The target is a YfhH family protein from Salibacterium aidingense: MKKKYSQMTEQELWEELADVNEKSKKAEQLGNPSEFAVYEQKRIMAEAYLLNPDDFMSGQRYSLKQEAGTFFVKYYNGVFAWGYREQSDKLEALPISLLGSITPSSI

The starting binder is a nanobody (VHH) of 114 residues: QVQLVESGGGLVQAEGSLRLSCLVSGDISDDDLMGWYRQAPGKQREFVARILGRSNTRYADSVRGRFTISKDNSKKTLYLQMGSLQPEDTAVYYCRLLASDDYWGQGTQVTVSS

The predicted pose of the binder on its target:
Amino acid sequence: MKKKYSQMTEQELWEELADVNEKSKKAEQLGNPSEFAVYEQKRIMAEAYLLNPDDFMSGQRYSLKQEAGTFFVKYYNGVFAWGYREQSDKLEALPISLLGSITPSSI
Amino acid sequence: QVQLVESGGGLVQAEGSLRLSCLVSGDISDDDLMGWYRQAPGKQREFVARILGRSNTRYADSVRGRFTISKDNSKKTLYLQMGSLQPEDTAVYYCRLLASDDYWGQGTQVTVSS
Repeated sequence: MKKKYSQMTEQELWEELADVNEKSKKAEQLGNPSEFAVYEQKRIMAEAYLLNPDDFMSGQRYSLKQEAGTFFVKYYNGVFAWGYREQSDKLEALPISLLGSITPSSI
Repeated sequence: QVQLVESGGGLVQAEGSLRLSCLVSGDISDDDLMGWYRQAPGKQREFVARILGRSNTRYADSVRGRFTISKDNSKKTLYLQMGSLQPEDTAVYYCRLLASDDYWGQGTQVTVSS
């Protein structure tokens, strides 16, 4: 049975990320967008488990690493930030690896 | 096409301090995972410390509280400040940069005498 990311050591997560990066590049070179998307999702999740959720703050607005806009975090559950995108009232979960910098609060 | 060059190793007495540097020949990004590993004679290479972004750090239990990882993007340099050194810290220390490719330095020797 393959080890879950939540059970991996720091060294194991580094090696998983290196392997996923290699496979993502190969899928992109071969023009396989479905396979590329699978490995990109794995990269996002592996990076989330390398981060420490305690370094992130609830009640803060973050920029997003892969898209324009910001995300307001209500709370964290494991490696997921639960909150709202701009101009949305739909509660969503994002892996913490997709959060960028805290965005200054302004109205 | 990226090269990593470690420096700052040497011989130091127990309880002493050293600062290791790792110069990166290419651009570095806050999204890049950078860290230090070490290998003592007859042992497997082991994780020491890593930094992601400006300040997201993690340390091996054996060095927590004694070692500090940092980087200076303007100098393209990763640092490891090592304090309260003990003979057990004797090893070759390696810089690692994991971006789209996985880069390793050649290593720098740290020897801690009692």

The site is mostly helical. Residues are numbered sequentially along each chain, not by an antibody scheme. Target W14 is flanked by binder L33 of CDR1, Y37 of the framework, R50 of CDR2, and R96 and L98 of CDR3. Around it, binder R50 and R58 form salt bridges with target E10, binder R96 with target E15, binder D101 with target K25, and binder D31 with target K65. CDR2 also reaches the target stretch from L50 to D55. All structures here, and all judgments of whether a change helps binding, are computed rather than measured.

The first step, N56S/S100R, is predicted to stabilize the complex. In CDR3, R100 keeps the backbone hydrogen bond that serine made to target K25, lays its long side chain against that lysine, and forms a salt bridge with target E28. In CDR2, S56 gives up the asparagine's contact with target L51 and its hydrogen bond to target D55. Binder D101 also comes close to the like-charged target E22. The new salt bridge is a plausible source of the gain, although the changes are not separated. Both enter the running best.

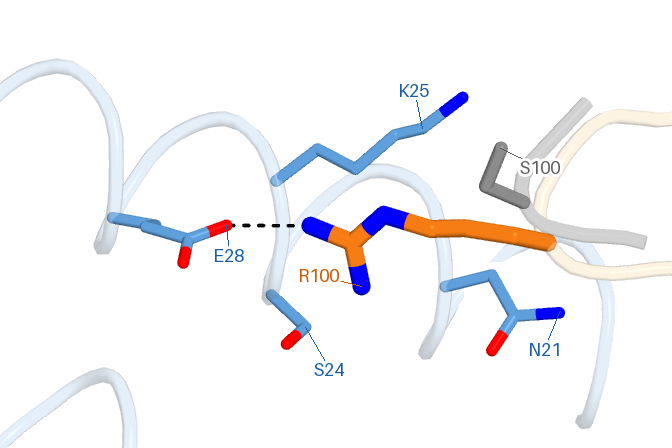
S100R near target N21, S24, K25 and E28, with the old side chain gray, the new one orange and target residues blue. Throughout, dashed lines are the polar contacts of just the one model drawn; a bond that most other predictions lack is treated as absent in the text.

The next step, R50L/R58G/D101K, is computed to be unfavorable. Leucine at 50 still lies against target E10 and W14, but with both CDR2 arginines gone, E10 loses its salt bridges and the backbone of target L50 loses a hydrogen bond. K101 cannot pair with target K25 as the aspartate did. New contacts, including a hydrogen bond from binder Y37 to target E15, apparently fail to compensate, and the changes are dropped.

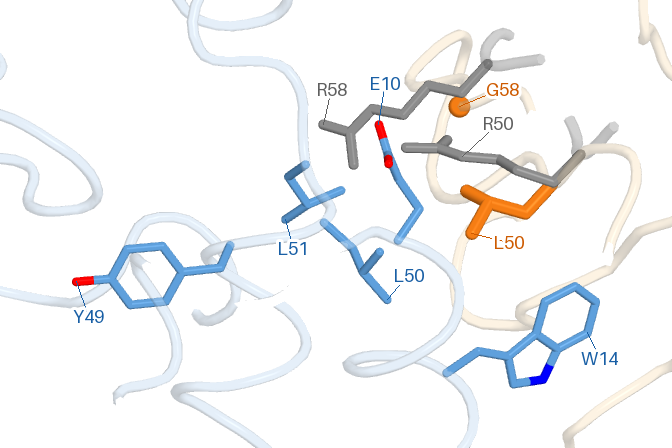
R50L and R58G beside target E10, W14, Y49, L50 and L51.

For D31T/G35V, both in CDR1, the predicted effect is strongly negative, and the binder can no longer be placed reliably. Threonine lacks the charge that paired D31 with target K65, while valine adds a branched side chain where glycine sat at the edge of target W14. Either could be responsible on this evidence, and neither is kept.

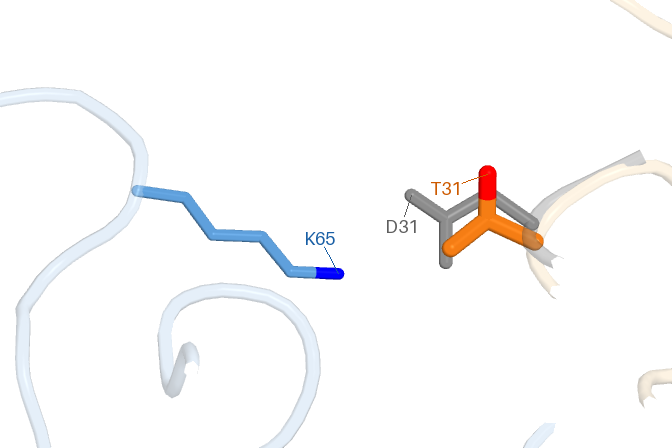
D31T near target K65, with the variant laid onto the earlier design's pose.

M34Y/R58Y/R96V is predicted to destabilize the complex. The binder shifts, and Y58 rests against target Q11 and W14, whereas the arginine paired with target E10. In CDR3, V96 loses both the arginine's contact with W14 and its salt bridge to target E15, while Y34 in CDR1 finds no lasting partner. The lost charge pairs may explain the decline, and the running best stands.

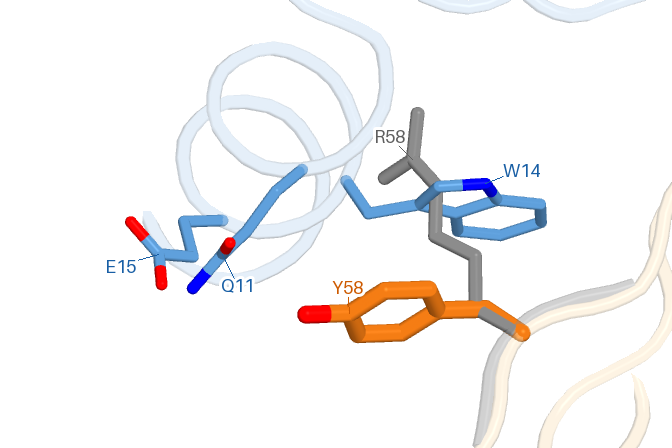
R58Y with target Q11, W14 and E15, the old binder laid onto the new pose.

L33I/R96Y/L98R is computed to be highly unfavorable, yields no trustworthy model of the complex, and is discarded. All three original side chains touch target W14, with binder L33 also reaching target L50, and binder L98 reaching target L17 and A18. Putting a charge on this nonpolar patch while removing the partner of target E15 could well be costly, but the individual effects are unknown.

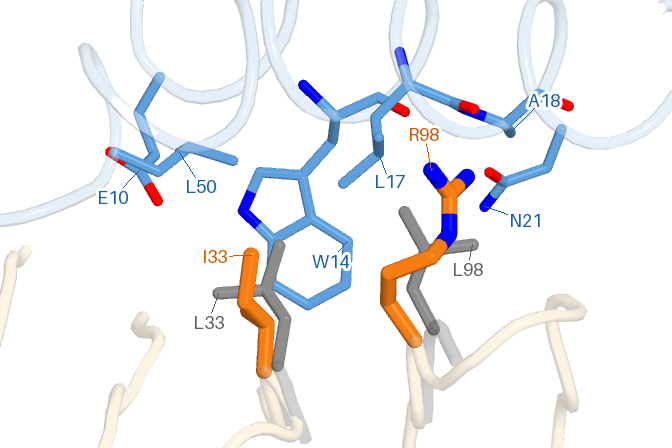
L98R and L33I among target E10, W14, L17, A18, N21 and L50, with the variant laid onto the earlier design's pose.

The predicted effect of L33F/R50F/D102S is large and negative, with the binding position left uncertain. Two rigid rings replace flexible side chains next to target W14, which may crowd it, and F50 cannot make the arginine's polar bonds. Binder D102, in CDR3, had only grazed target A18. None of the changes is retained.

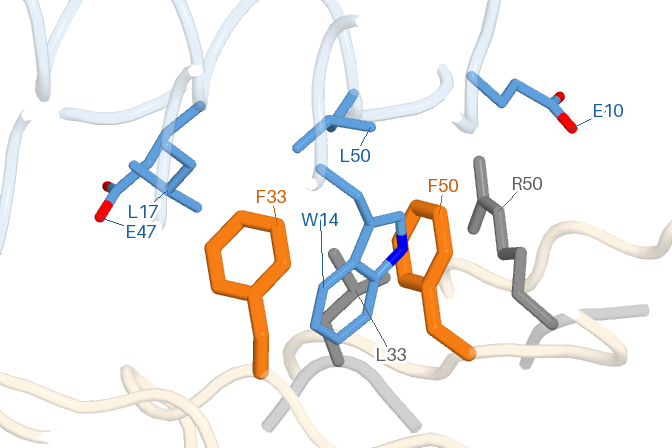
L33F and R50F with target E10, W14, L17, E47 and L50.

R58G on its own is predicted to stabilize the complex. Glycine forfeits a salt bridge with target E10, but binder R50 still supplies one. Meanwhile, binder F47 gains contact with target W14, binder R50 with target L50, and binder S56 with target L51. One reading is that two arginines compete for this corner, and removing one lets the neighbors settle closer. G58 joins the running best.

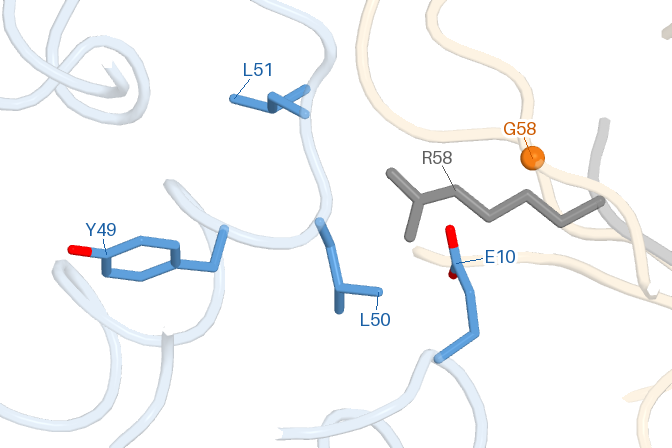
R58G beside target E10, Y49, L50 and L51.

A99S, in CDR3, is computed to be essentially neutral. The hydrogen bond to target N21 comes from the backbone, so either small residue can provide it. The hydroxyl adds no contact, and binder L98 loses touch with target W14 at no evident cost. The running best keeps alanine.

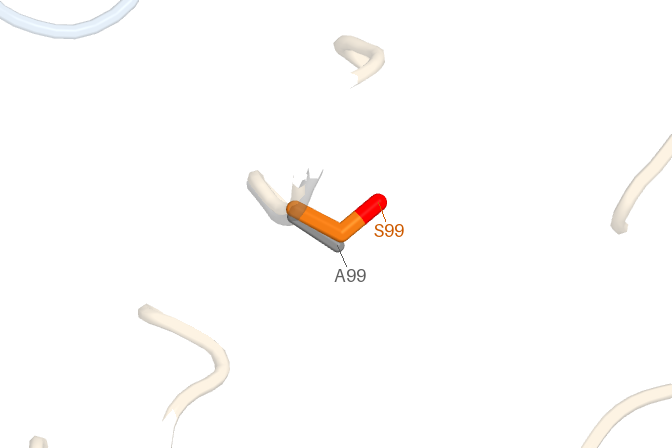
A99S, with no target residue close enough to be drawn.

L33I/M34W/D101Q is predicted to destabilize the complex severely. I33 stays against target W14 but trades target L50 for L17, and W34, like the methionine, hardly reaches the target. Q101 removes the repulsion with target E22 along with the salt bridge to target K25. Binder D31 also approaches the like-charged target E47. These differences do not clearly account for so large a decline, though a bulky tryptophan might disturb the nanobody's own core. The variant is set aside.

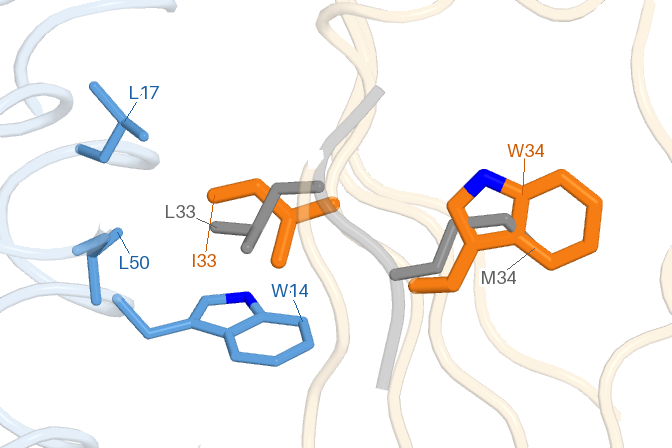
L33I and M34W near target W14, L17 and L50.

For R50L/G58R/A99S, the predicted effect is positive. Binder L50 keeps nonpolar contact with target E10 and W14. The restored R58 takes on a different role from its former salt bridge, lying against target E10 and L50 and hydrogen bonding to the backbone of target Y49, L50 and L51. Backbone carbonyls near a helix end suit an arginine's donor groups, and the shorter residue at 50 may leave room to reach them. S99 preserves the backbone bond to target N21. Since A99S alone was neutral, the CDR2 pair is the likelier cause. All three changes are carried forward.

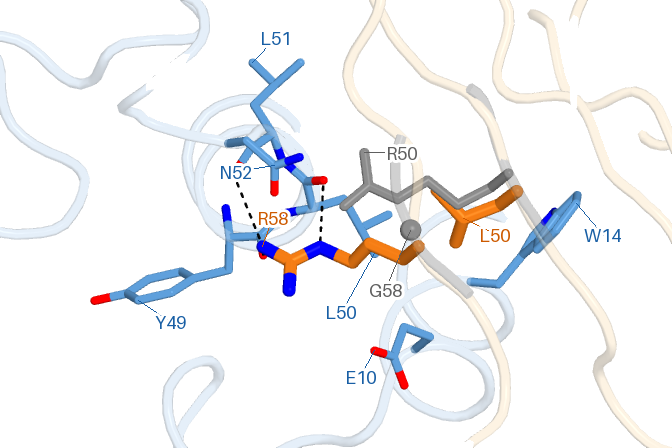
R50L and G58R with target E10, W14, Y49, L50, L51 and N52.

G53A is computed to be unfavorable. Both residues merely brush target L51, but the variant loses a backbone hydrogen bond from binder T57 to target N52. Glycine may allow a CDR2 conformation that alanine strains, and it is retained.

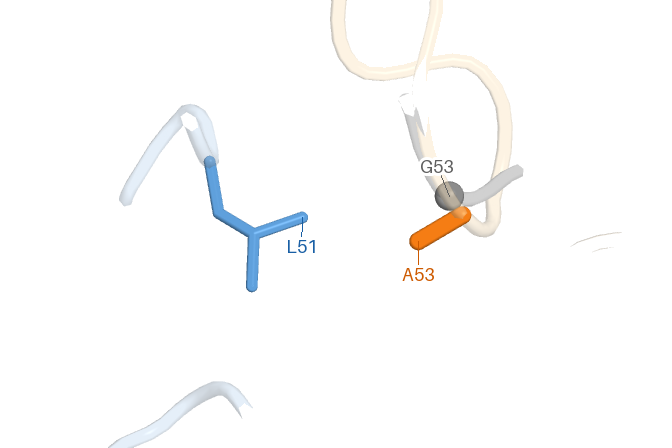
G53A next to target L51.

The predicted effect of G35Y is strongly negative, and no reliable bound arrangement emerges. This CDR1 position lies just beside target W14, so a tyrosine ring probably occupies space that the tryptophan needs. The running best keeps glycine.

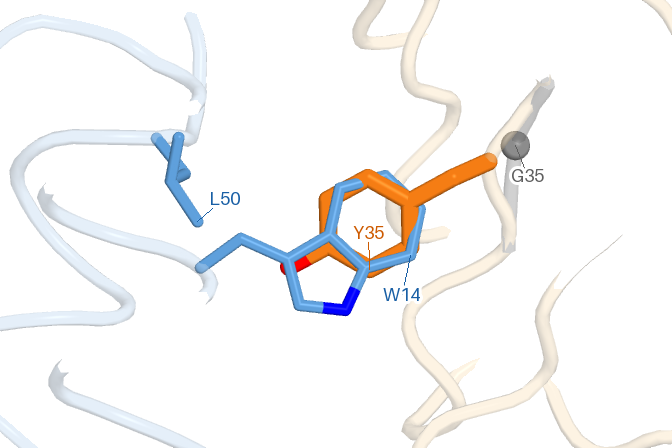
G35Y near target W14 and L50, with the variant laid onto the earlier design's pose.

D101Y leaves predicted stability about where it was. The aspartate pairs with target K25 but sits near target E22, whereas tyrosine has neither charge interaction and simply rests against the lysine. The loss and the relief seem to cancel, and D101 stays.

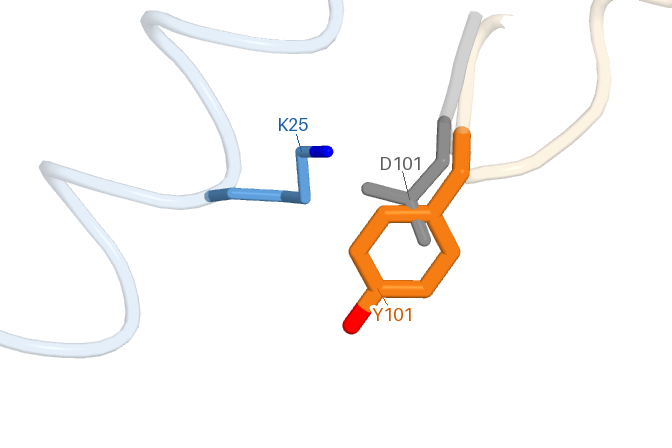
D101Y against target K25.

S56K/D102W is predicted to destabilize the complex greatly, leaving the binder without a dependable placement. In the running best, S56 fits against target L51 and N52 and hydrogen bonds to the N52 backbone and to target D55. Lysine could complement that aspartate in charge but may be too long for the space. Tryptophan at 102 also adds bulk near target A18, so the cause is unresolved, and both changes are rejected.

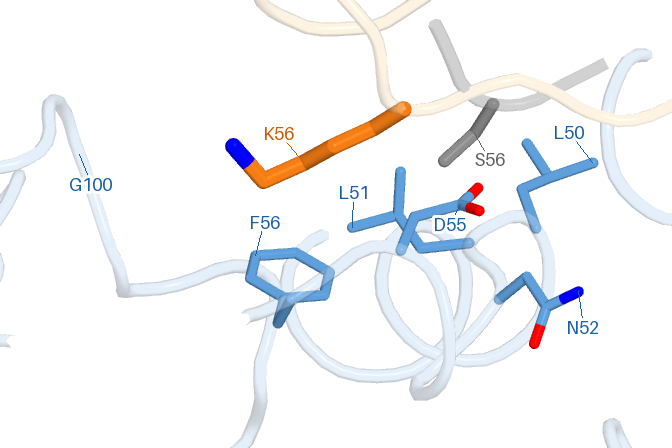
S56K with target L50, L51, N52 and D55.

S56N/S99A/R100S, which restores three starting residues, is computed to be markedly unfavorable. N56 bonds to the backbone of target L50 and N52 but not to D55, and binder T57 loses its bond to target N52. S100 makes backbone bonds to target N21 and K25 but cannot pair with target E28, while A99 keeps its bond to N21. Together with the first step, this supports S56 and R100 as a pair without ranking them, and the running best is unchanged.

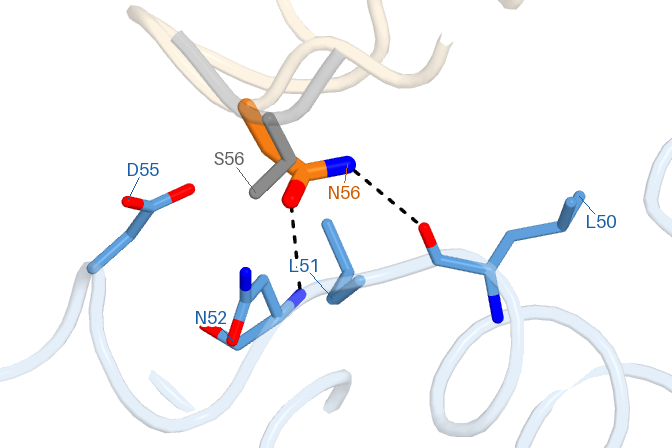
S56N with target L50, L51, N52 and D55.

G35V alone has a large negative predicted effect, with no credible pose for the binder, and is not adopted. Even valine appears too large beside target W14, in agreement with G35Y. This change may therefore have been enough to explain the result of D31T/G35V.

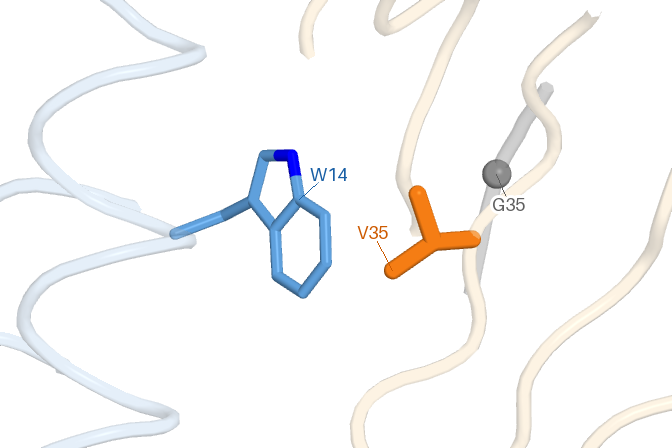
G35V beside target W14.

The best design overall comes from the tenth step and differs from the start by R50L/N56S/A99S/S100R. Its interface is modelled with confidence, and it is predicted to form a far more stable complex than the starting nanobody.

Its sequence is: QVQLVESGGGLVQAEGSLRLSCLVSGDISDDDLMGWYRQAPGKQREFVALILGRSSTRYADSVRGRFTISKDNSKKTLYLQMGSLQPEDTAVYYCRLLSRDDYWGQGTQVTVSS

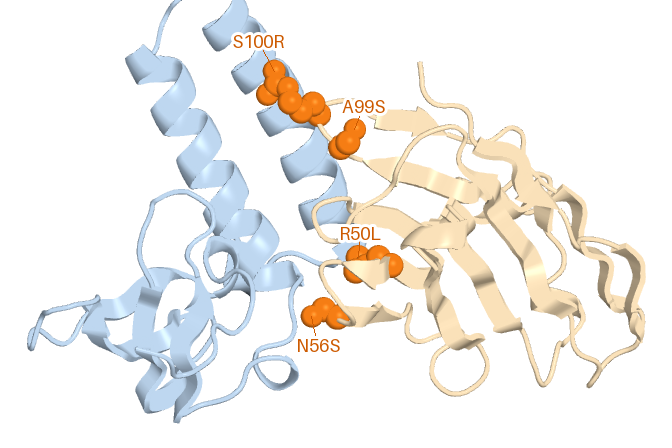
The final complex, with the target pale blue, the binder pale orange and the side chains that differ from the start as orange spheres.

Against this target, the predictions favor a largely nonpolar surround for W14, made by binder L33, Y37, F47, L50 and L98, with glycine at 35 leaving room. At the rim, they favor binder R96 facing target E15 and binder R100 facing target E28, although neither was changed in isolation. Binder D31 keeps its pairing with target K65, but its value is untested on its own.

In CDR2, the predictions favor glycine at 53, a small hydrogen-bonding serine at 56, and one arginine between positions 50 and 58, preferably R58 reaching the target backbone from Y49 to L51, with leucine at 50. Position 99 accepts alanine or serine, and position 101 aspartate or tyrosine. They argue against added bulk at 35 or 53 and, less firmly because the changes came in groups, against aromatic or charged replacements for binder L33 and L98, a long side chain at 56, and removing both CDR2 arginines together.